Client: I have an antibody Fv designed against a bacterial nitroreductase/quinone reductase family protein. How does it sit on its target?

Target: MSAEPKYLYLITTGRRSGRPRRIEIWFTRHDGRYYLVAEHGSKAQWVQNLLADPAVRVRVGSRRFRGLARVVDRRGERSLVGVIRKLSEAKYGWGDGLVVEITPPRRAHPAR

Starting design: VH: QVQLVQSGAEVKKPGSSVKVSCKASGGSKYSYVISWVRQAPGQGLEYLGEVMVHNGETNYNKKFKGRVTITADKSTSTAYMELSSLRSEDTAVYYCARDGVSPDNPGNKFAYWGQGTMVTVSS VL: DVVMTQSPLSLPVTLGQPASISCRSSQSLDDFDIPIKLNWFQQRPGQSPRRLIYKVSDRDSGVPDRFSGSGSGTDFTLKISRVEAEDVGVYYCMQDTKFPATFGQGTKLEIK

Predicted complex (target, then binder):
């Protein structure tokens, strides 16, 4: 079996510069989506960047895609937050932070 | 506060082995890596290898493959580096270093350094 | 392995004047998605190395802002805008983008 990649590379658009900003970050997968946990919440520059422009690029292992990022609502989505925190705790020993969801692109079904 | 305390200086004969310890304190709620680097007298820095303390996973500089063994005891937060078949050119100060890991800056190696352990190899 | 070459190897500087140290890699450290892991260390006489800069330009906590790093590809620079007496020591660059980590040979900074 292939080992799960340890890290995800997130590319956001700098909200002031307009330039790509690349970070290496912990991640988990759930229901075909990717989840990041921000230790410092919205104070993190990468969170501020994706709040201004939610279009992000992602690299994980050999996979690259463009996705849409959003901050998961802590109070309105408590079940999802709980699941992601447990997944991150299991993978990295920590999960207590602001949850960010990245949705990969979907293509229309050809069954039309 | 992160601190790395290494075992004391060693004098060894050629052909023997040395095992240096590195105890990390100050805690981490995250997985972290301990790396090992050496510095021969009057010379620069040379990377030996590393261990992920939580799971014991290692990675070695091929230059030292077969002579260096790096281990960890996560219950004591201690990493060990053993160098075998010692030669005079192995005389150096051996340093451990810990990463400054955080969720959005993992693999951020060499953030904290031990005090160094002098290993002298002489006949 | 990536060879890191520093220049100059000896750098006498007048107090209060700027200093610049070059570090060149034998291979490009650029990657479209992955941040460059190029670091700078200071080793004062009789002491362990201390990290100053990581990921090309990020200052560690407690490092004065007179230290700055820049570069890409094969060419990287550490600048000290105004040299102070406490800056005496040997400066090393190190790349951790391509395993194994490799160090430059060091630049000895002295006050003349």

Consultant: The structures and binding effects here all come from computation, so none is an experimental finding. Numbering runs sequentially along each chain, and I call antibody residues heavy or light.

In CDR-H3, heavy Pro103, Asp104 and Pro106 cover the area around target Ile25, Trp26 and Trp46. CDR-H1 meets target Trp26, Glu39 and Trp94, while CDR-H2 reaches target Lys6. CDR-L1 lies against strands carrying target Tyr9, Arg22, Arg57, Arg59 and Arg64. We compare each step with the reference, meaning the best design so far.

Client: What does heavy D104M do in CDR-H3?

Consultant: Predicted binding is weaker. Heavy Asp104 rests against target Ile25 and Trp46 and hydrogen-bonds to the latter. Methionine is poorly suited to that bond, which may explain the loss, though its own placement is uncertain. The starting design remains the reference.

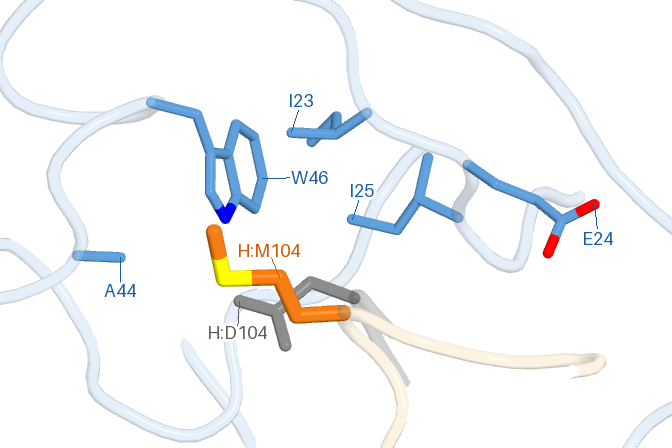
Heavy D104M near target Ile25 and Trp46, with the old side chain gray, the new one orange and target residues blue. Here and below, any dashes link polar atoms that lie close in one sampled model; only those that persist from model to model count as bonds in the text.

Client: And heavy P106E, in the same loop?

Consultant: It also weakens predicted binding, so proline stays. Heavy Pro106 nestles among target Tyr7, Glu24, Ile25 and Trp26. The glutamate cannot be placed reliably, but it plausibly loosens the loop and brings a negative charge too near target Glu24.

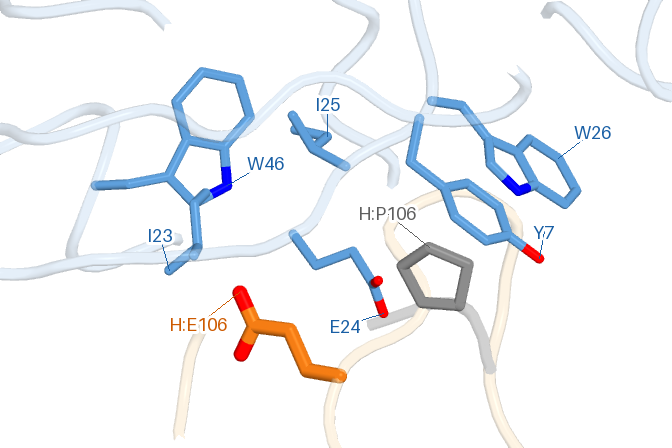
Heavy P106E, overlaid on the earlier design's pose, with target Tyr7, Glu24, Ile25 and Trp26.

Client: How does heavy Y30R fare in CDR-H1?

Consultant: Predicted binding is much stronger, and this becomes the reference. Both side chains lie against target Trp26 and Trp94, but arginine turns tyrosine's hydrogen bond with target Glu39 into a salt bridge. A long, positive side chain seems well matched to an acid flanked by aromatic rings. The gain comes even though heavy Lys29 gives up its own bridge to that glutamate, heavy Val101 leaves target Trp26, and light Ile34 leaves target Arg59.

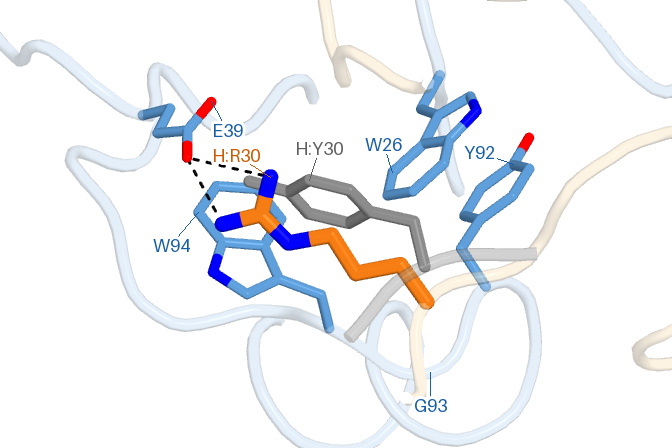
Heavy Y30R with target Trp26, Glu39 and Trp94.

Client: What about light I34S, in CDR-L1?

Consultant: Predicted binding is about the same, and the reference stands. Serine touches target Tyr9 as isoleucine does, suggesting that a bulky hydrophobic group is unnecessary here. Light Asp31 loses its salt bridge to target Arg59, and light Phe32 and Asp33 lose contacts with target Arg57, at no clear cost.

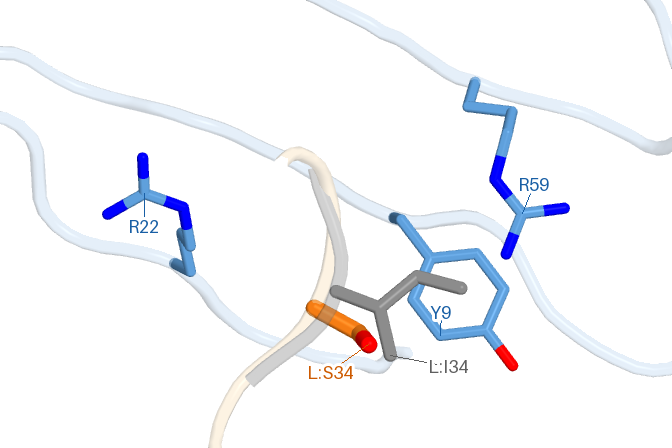
Light I34S with target Tyr9, Arg22 and Arg59.

Client: Suppose that loop takes light D33N+I34D.

Consultant: The pair gives weaker predicted binding and is set aside. Light Asp33 forms salt bridges with target Arg57, Arg59 and Arg64, whereas asparagine only grazes target Ile11 and Arg22. The new light Asp34 stays against target Tyr9 and bridges to target Arg59, but light Asp31 loses its bridge there. Moving the charge along probably serves the arginine cluster less well, although this step cannot separate the replacements.

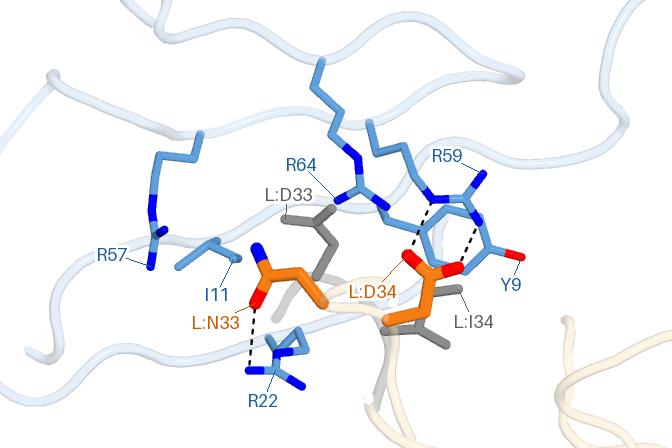
Light D33N+I34D with target Tyr9, Arg57, Arg59 and Arg64.

Client: What happens in CDR-H2 with heavy M52F+N55F?

Consultant: Predicted binding is stronger, so both join heavy Arg30 in the reference. Heavy Met52 touches target Lys6 and Tyr92, while phenylalanine there meets target Lys6 and Tyr7. Heavy Asn55 has no lasting contact, but its replacement lies against target Lys6, Lys91 and Tyr92. The rings likely suit this patch of tyrosines and lysine carbon chains. Target Lys6 also switches its salt bridge from heavy Glu50 to heavy Glu57. Neither replacement can take the credit alone.

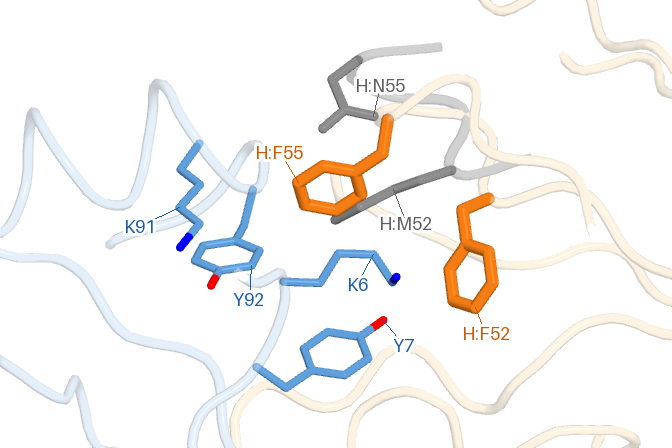
Heavy M52F+N55F with target Lys6, Tyr7, Lys91 and Tyr92.

Client: And light F32Y+P35L, back in CDR-L1?

Consultant: There is little change in predicted binding, and neither is kept. Light Phe32 leans on target Arg57 and makes a backbone hydrogen bond to target Arg22, while tyrosine finds no consistent partner. Light Pro35 touches target Tyr9, Arg22 and Ile23, of which leucine retains only the arginine. These thinner contacts do not explain the level outcome.

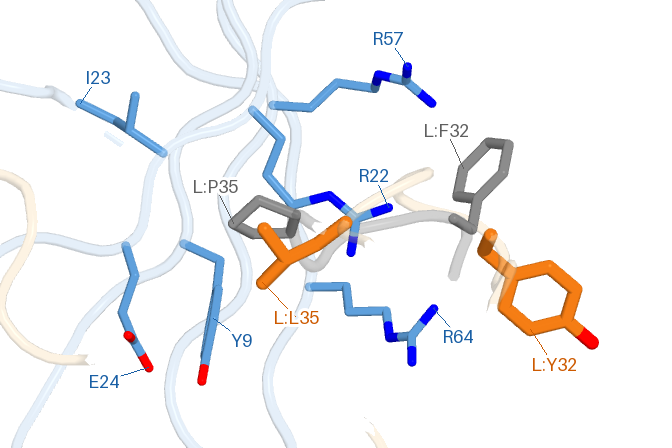
Light F32Y+P35L with target Tyr9, Arg22, Ile23 and Arg57.

Client: What comes of heavy R30Y + light D31H, in CDR-H1 and CDR-L1?

Consultant: Much weaker predicted binding, so the reference holds. Each replacement trades a salt bridge for a hydrogen bond: heavy Tyr30 with target Glu39, and light His31 with target Arg59. The tyrosine still lies against the tryptophans. Given the large effect of heavy Y30R alone, its reversal probably accounts for much of the drop.

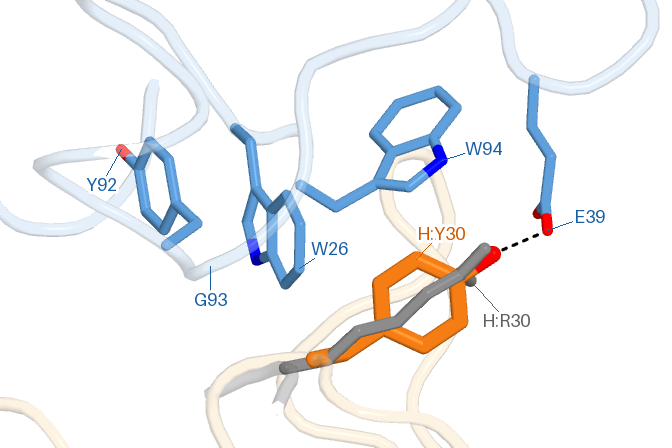
Heavy R30Y with target Trp26, Glu39 and Trp94.

Client: How about heavy P103Y + light K37H, in CDR-H3 and CDR-L1?

Consultant: Binding is predicted to be far weaker, and both are dropped. Heavy Pro103 pairs its backbone with that of target Trp26. Tyrosine keeps the same neighbours but makes a backbone hydrogen bond to target Glu39 instead, and heavy Arg30 loses its bridge to that glutamate and its contact with target Trp94. Meanwhile, light His37 offers target Glu24 a hydrogen bond in place of lysine's salt bridge. The bulky tyrosine may disturb the site, but either replacement could contribute.

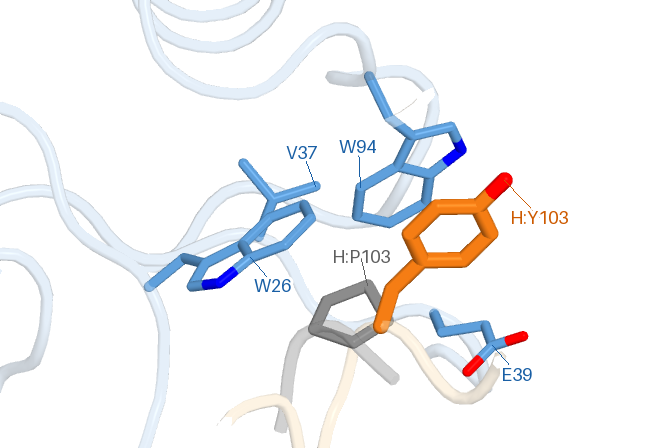
Heavy P103Y with target Trp26, Val37, Glu39 and Trp94.

Client: What does heavy F55E do in CDR-H2?

Consultant: It makes predicted binding weaker. Glutamate gains a salt bridge to target Lys6 but gives up the ring's fit against target Lys6, Lys91 and Tyr92, and heavy Phe52 parts from target Tyr7. Covering this patch appears to matter more than pairing with its charge. Phenylalanine stays.

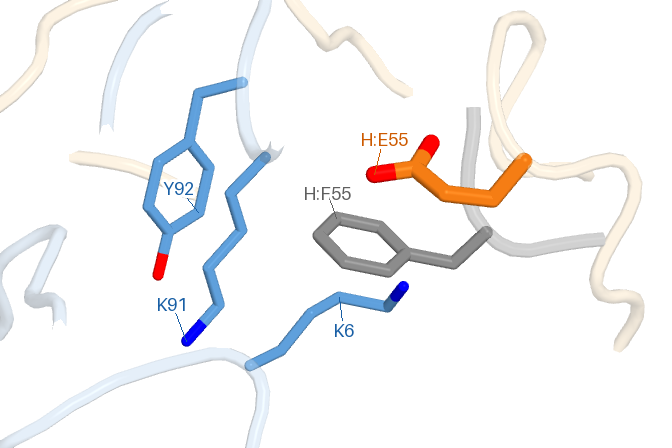
Heavy F55E with target Lys6, Lys91 and Tyr92.

Client: And light D31Q, in CDR-L1?

Consultant: Predicted binding is essentially unchanged, and the reference keeps its aspartate. Glutamine merely brushes target Arg22, where light Asp31 bridges to target Arg59. Light Asp33 also loses its bridge to target Arg57. The charge at light position 31 therefore looks dispensable.

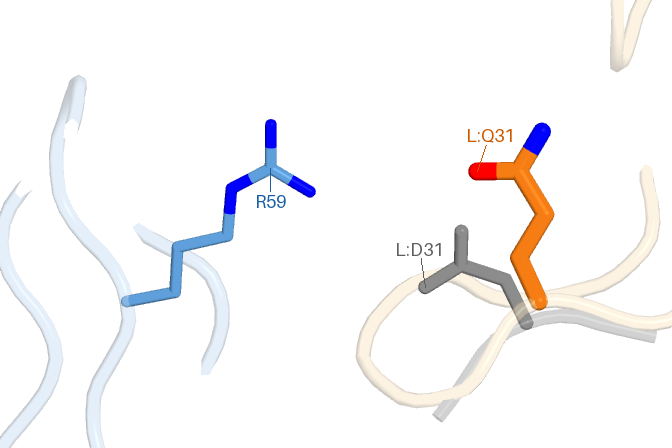
Light D31Q with target Arg59.

Client: What about light I34K, in the same loop?

Consultant: Predicted binding is stronger, making this the new reference. Isoleucine here touches target Tyr9 and Arg59, and lysine keeps only the tyrosine. Light Phe32 gains contact with target Arg64, while light Asp31 loses its bridge to target Arg59. The loop may settle differently, but the contacts do not really explain why a positive charge helps beside these arginines.

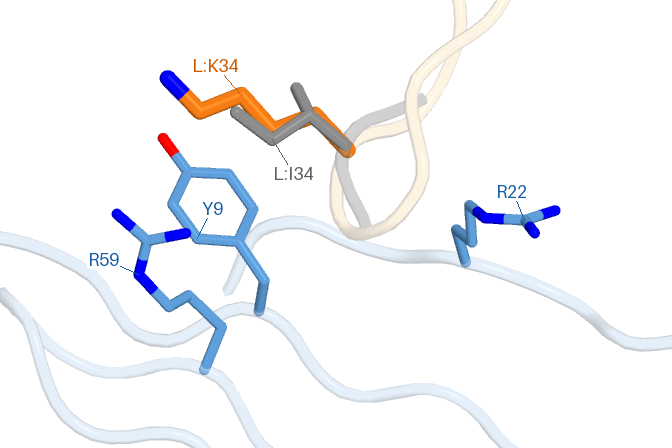
Light I34K with target Tyr9, Arg22 and Arg59.

Client: How does heavy G107E + light F32W compare, in CDR-H3 and CDR-L1?

Consultant: It comes out about level in predicted binding and is not carried forward. Heavy Gly107 only skims target Tyr7 and Glu24, whereas glutamate rests on that tyrosine and hydrogen-bonds to it. Light Trp32 keeps the backbone bond to target Arg22 but trades target Arg57 and Arg64 for Ile11 and Arg59. Heavy Phe52 and Phe55 lose touch with target Tyr7 and Lys91, respectively, so gains and losses may cancel.

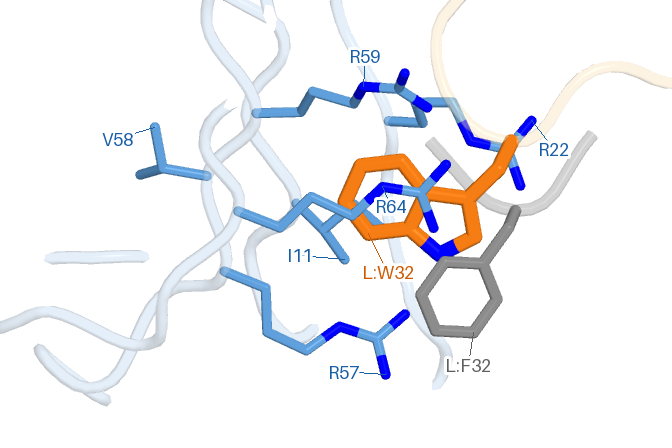
Light F32W with target Ile11, Arg22, Arg57, Arg59 and Arg64.

Client: What if CDR-H1 takes heavy R30L?

Consultant: Weaker binding is predicted, so arginine stays. Leucine makes only glancing contact with target Tyr92 and Gly93, losing both the salt bridge to target Glu39 and the fit against target Trp26 and Trp94. Hydrophobic character alone seems insufficient here.

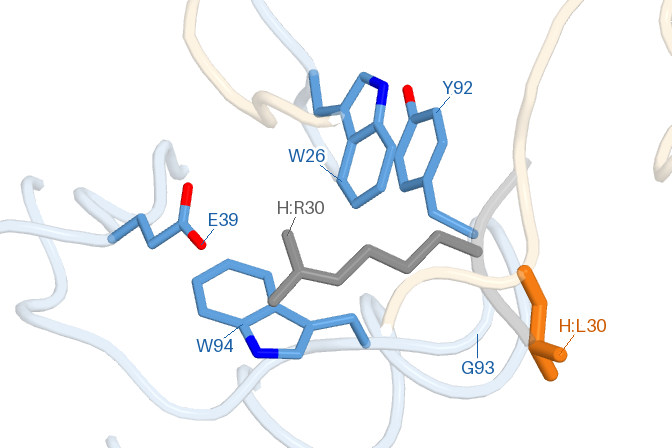
Heavy R30L with target Trp26, Glu39, Tyr92, Gly93 and Trp94.

Client: And light D33L, in CDR-L1?

Consultant: Predicted binding is weaker, and the aspartate is retained. Leucine lies against target Tyr9 and Arg59 but cannot replace the salt bridges to target Arg57, Arg59 and Arg64. Light Asp31 and Phe32 also lose backbone hydrogen bonds, to target Arg22 and Arg57 respectively. This single replacement supports the inference that the cluster prefers an acid at light position 33.

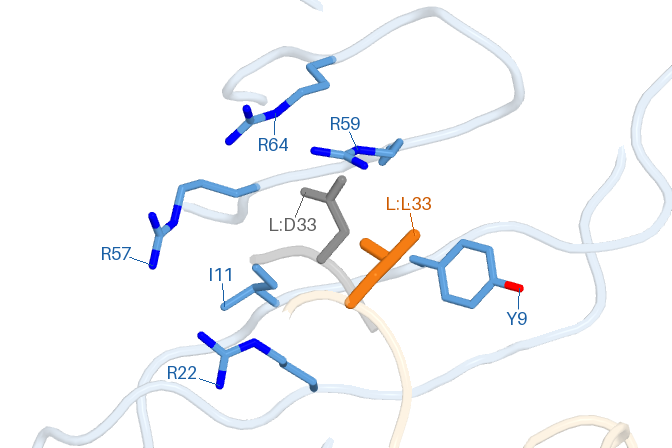
Light D33L with target Tyr9, Arg57, Arg59 and Arg64.

Client: What does heavy R30N+N105L do, across CDR-H1 and CDR-H3?

Consultant: It leaves predicted binding much weaker, and neither replacement is adopted. Heavy Asn30 just grazes target Gly93, with none of arginine's hold on target Trp26, Glu39 and Trp94. Heavy Ser31 also loses its backbone bond to target Tyr92. Heavy position 105 hardly reaches target Glu24 with either side chain, so losing the arginine is the likelier cause, though the leucine could affect loop shape.

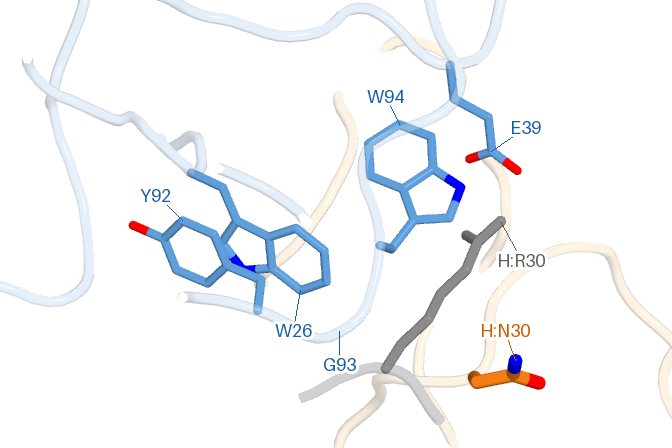
Heavy R30N with target Trp26, Glu39, Gly93 and Trp94.

Client: Which design is best overall?

Consultant: The one carrying heavy Y30R+M52F+N55F and light I34K. Its predicted binding is much stronger than the starting design's, and its interface is modelled with confidence.

Its sequence: VH: QVQLVQSGAEVKKPGSSVKVSCKASGGSKRSYVISWVRQAPGQGLEYLGEVFVHFGETNYNKKFKGRVTITADKSTSTAYMELSSLRSEDTAVYYCARDGVSPDNPGNKFAYWGQGTMVTVSS VL: DVVMTQSPLSLPVTLGQPASISCRSSQSLDDFDKPIKLNWFQQRPGQSPRRLIYKVSDRDSGVPDRFSGSGSGTDFTLKISRVEAEDVGVYYCMQDTKFPATFGQGTKLEIK

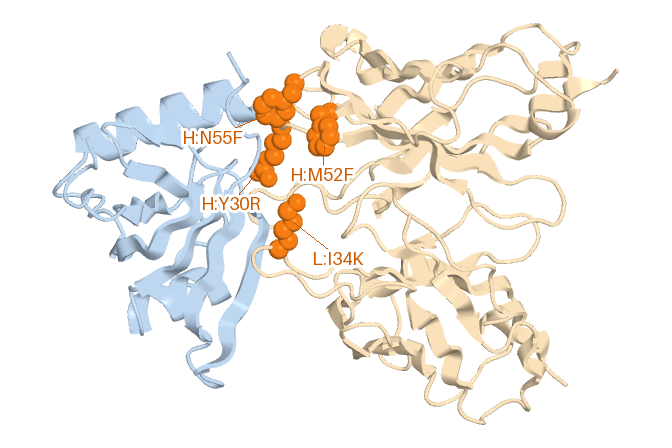
The whole final complex, with the target pale blue, the binder pale orange and side chains that differ from the start as orange spheres.

Client: So what does this target want from a binder?

Consultant: The predictions favor arginine at heavy position 30, where it can pair with target Glu39 while lying against target Trp26 and Trp94. They favor phenylalanines at heavy 52 and 55, taken together, over the patch around target Lys6 and Tyr92, and aspartate at light 33 facing the arginine cluster. In CDR-H3 they support keeping heavy Asp104 for target Trp46 and heavy Pro106 for its close fit. Heavy Pro103 and light Lys37 also look worth keeping, though they are only changed as a pair.

Light positions 31, 32 and 35 appear more tolerant, and lysine is preferred at light 34 for reasons that remain unclear. The predictions argue against tyrosine, leucine or asparagine at heavy 30, a neutral residue at light 33, methionine at heavy 104, and glutamate at heavy 55 or 106. On this surface, a salt bridge seems most useful when the side chain also keeps a snug fit against its neighbours.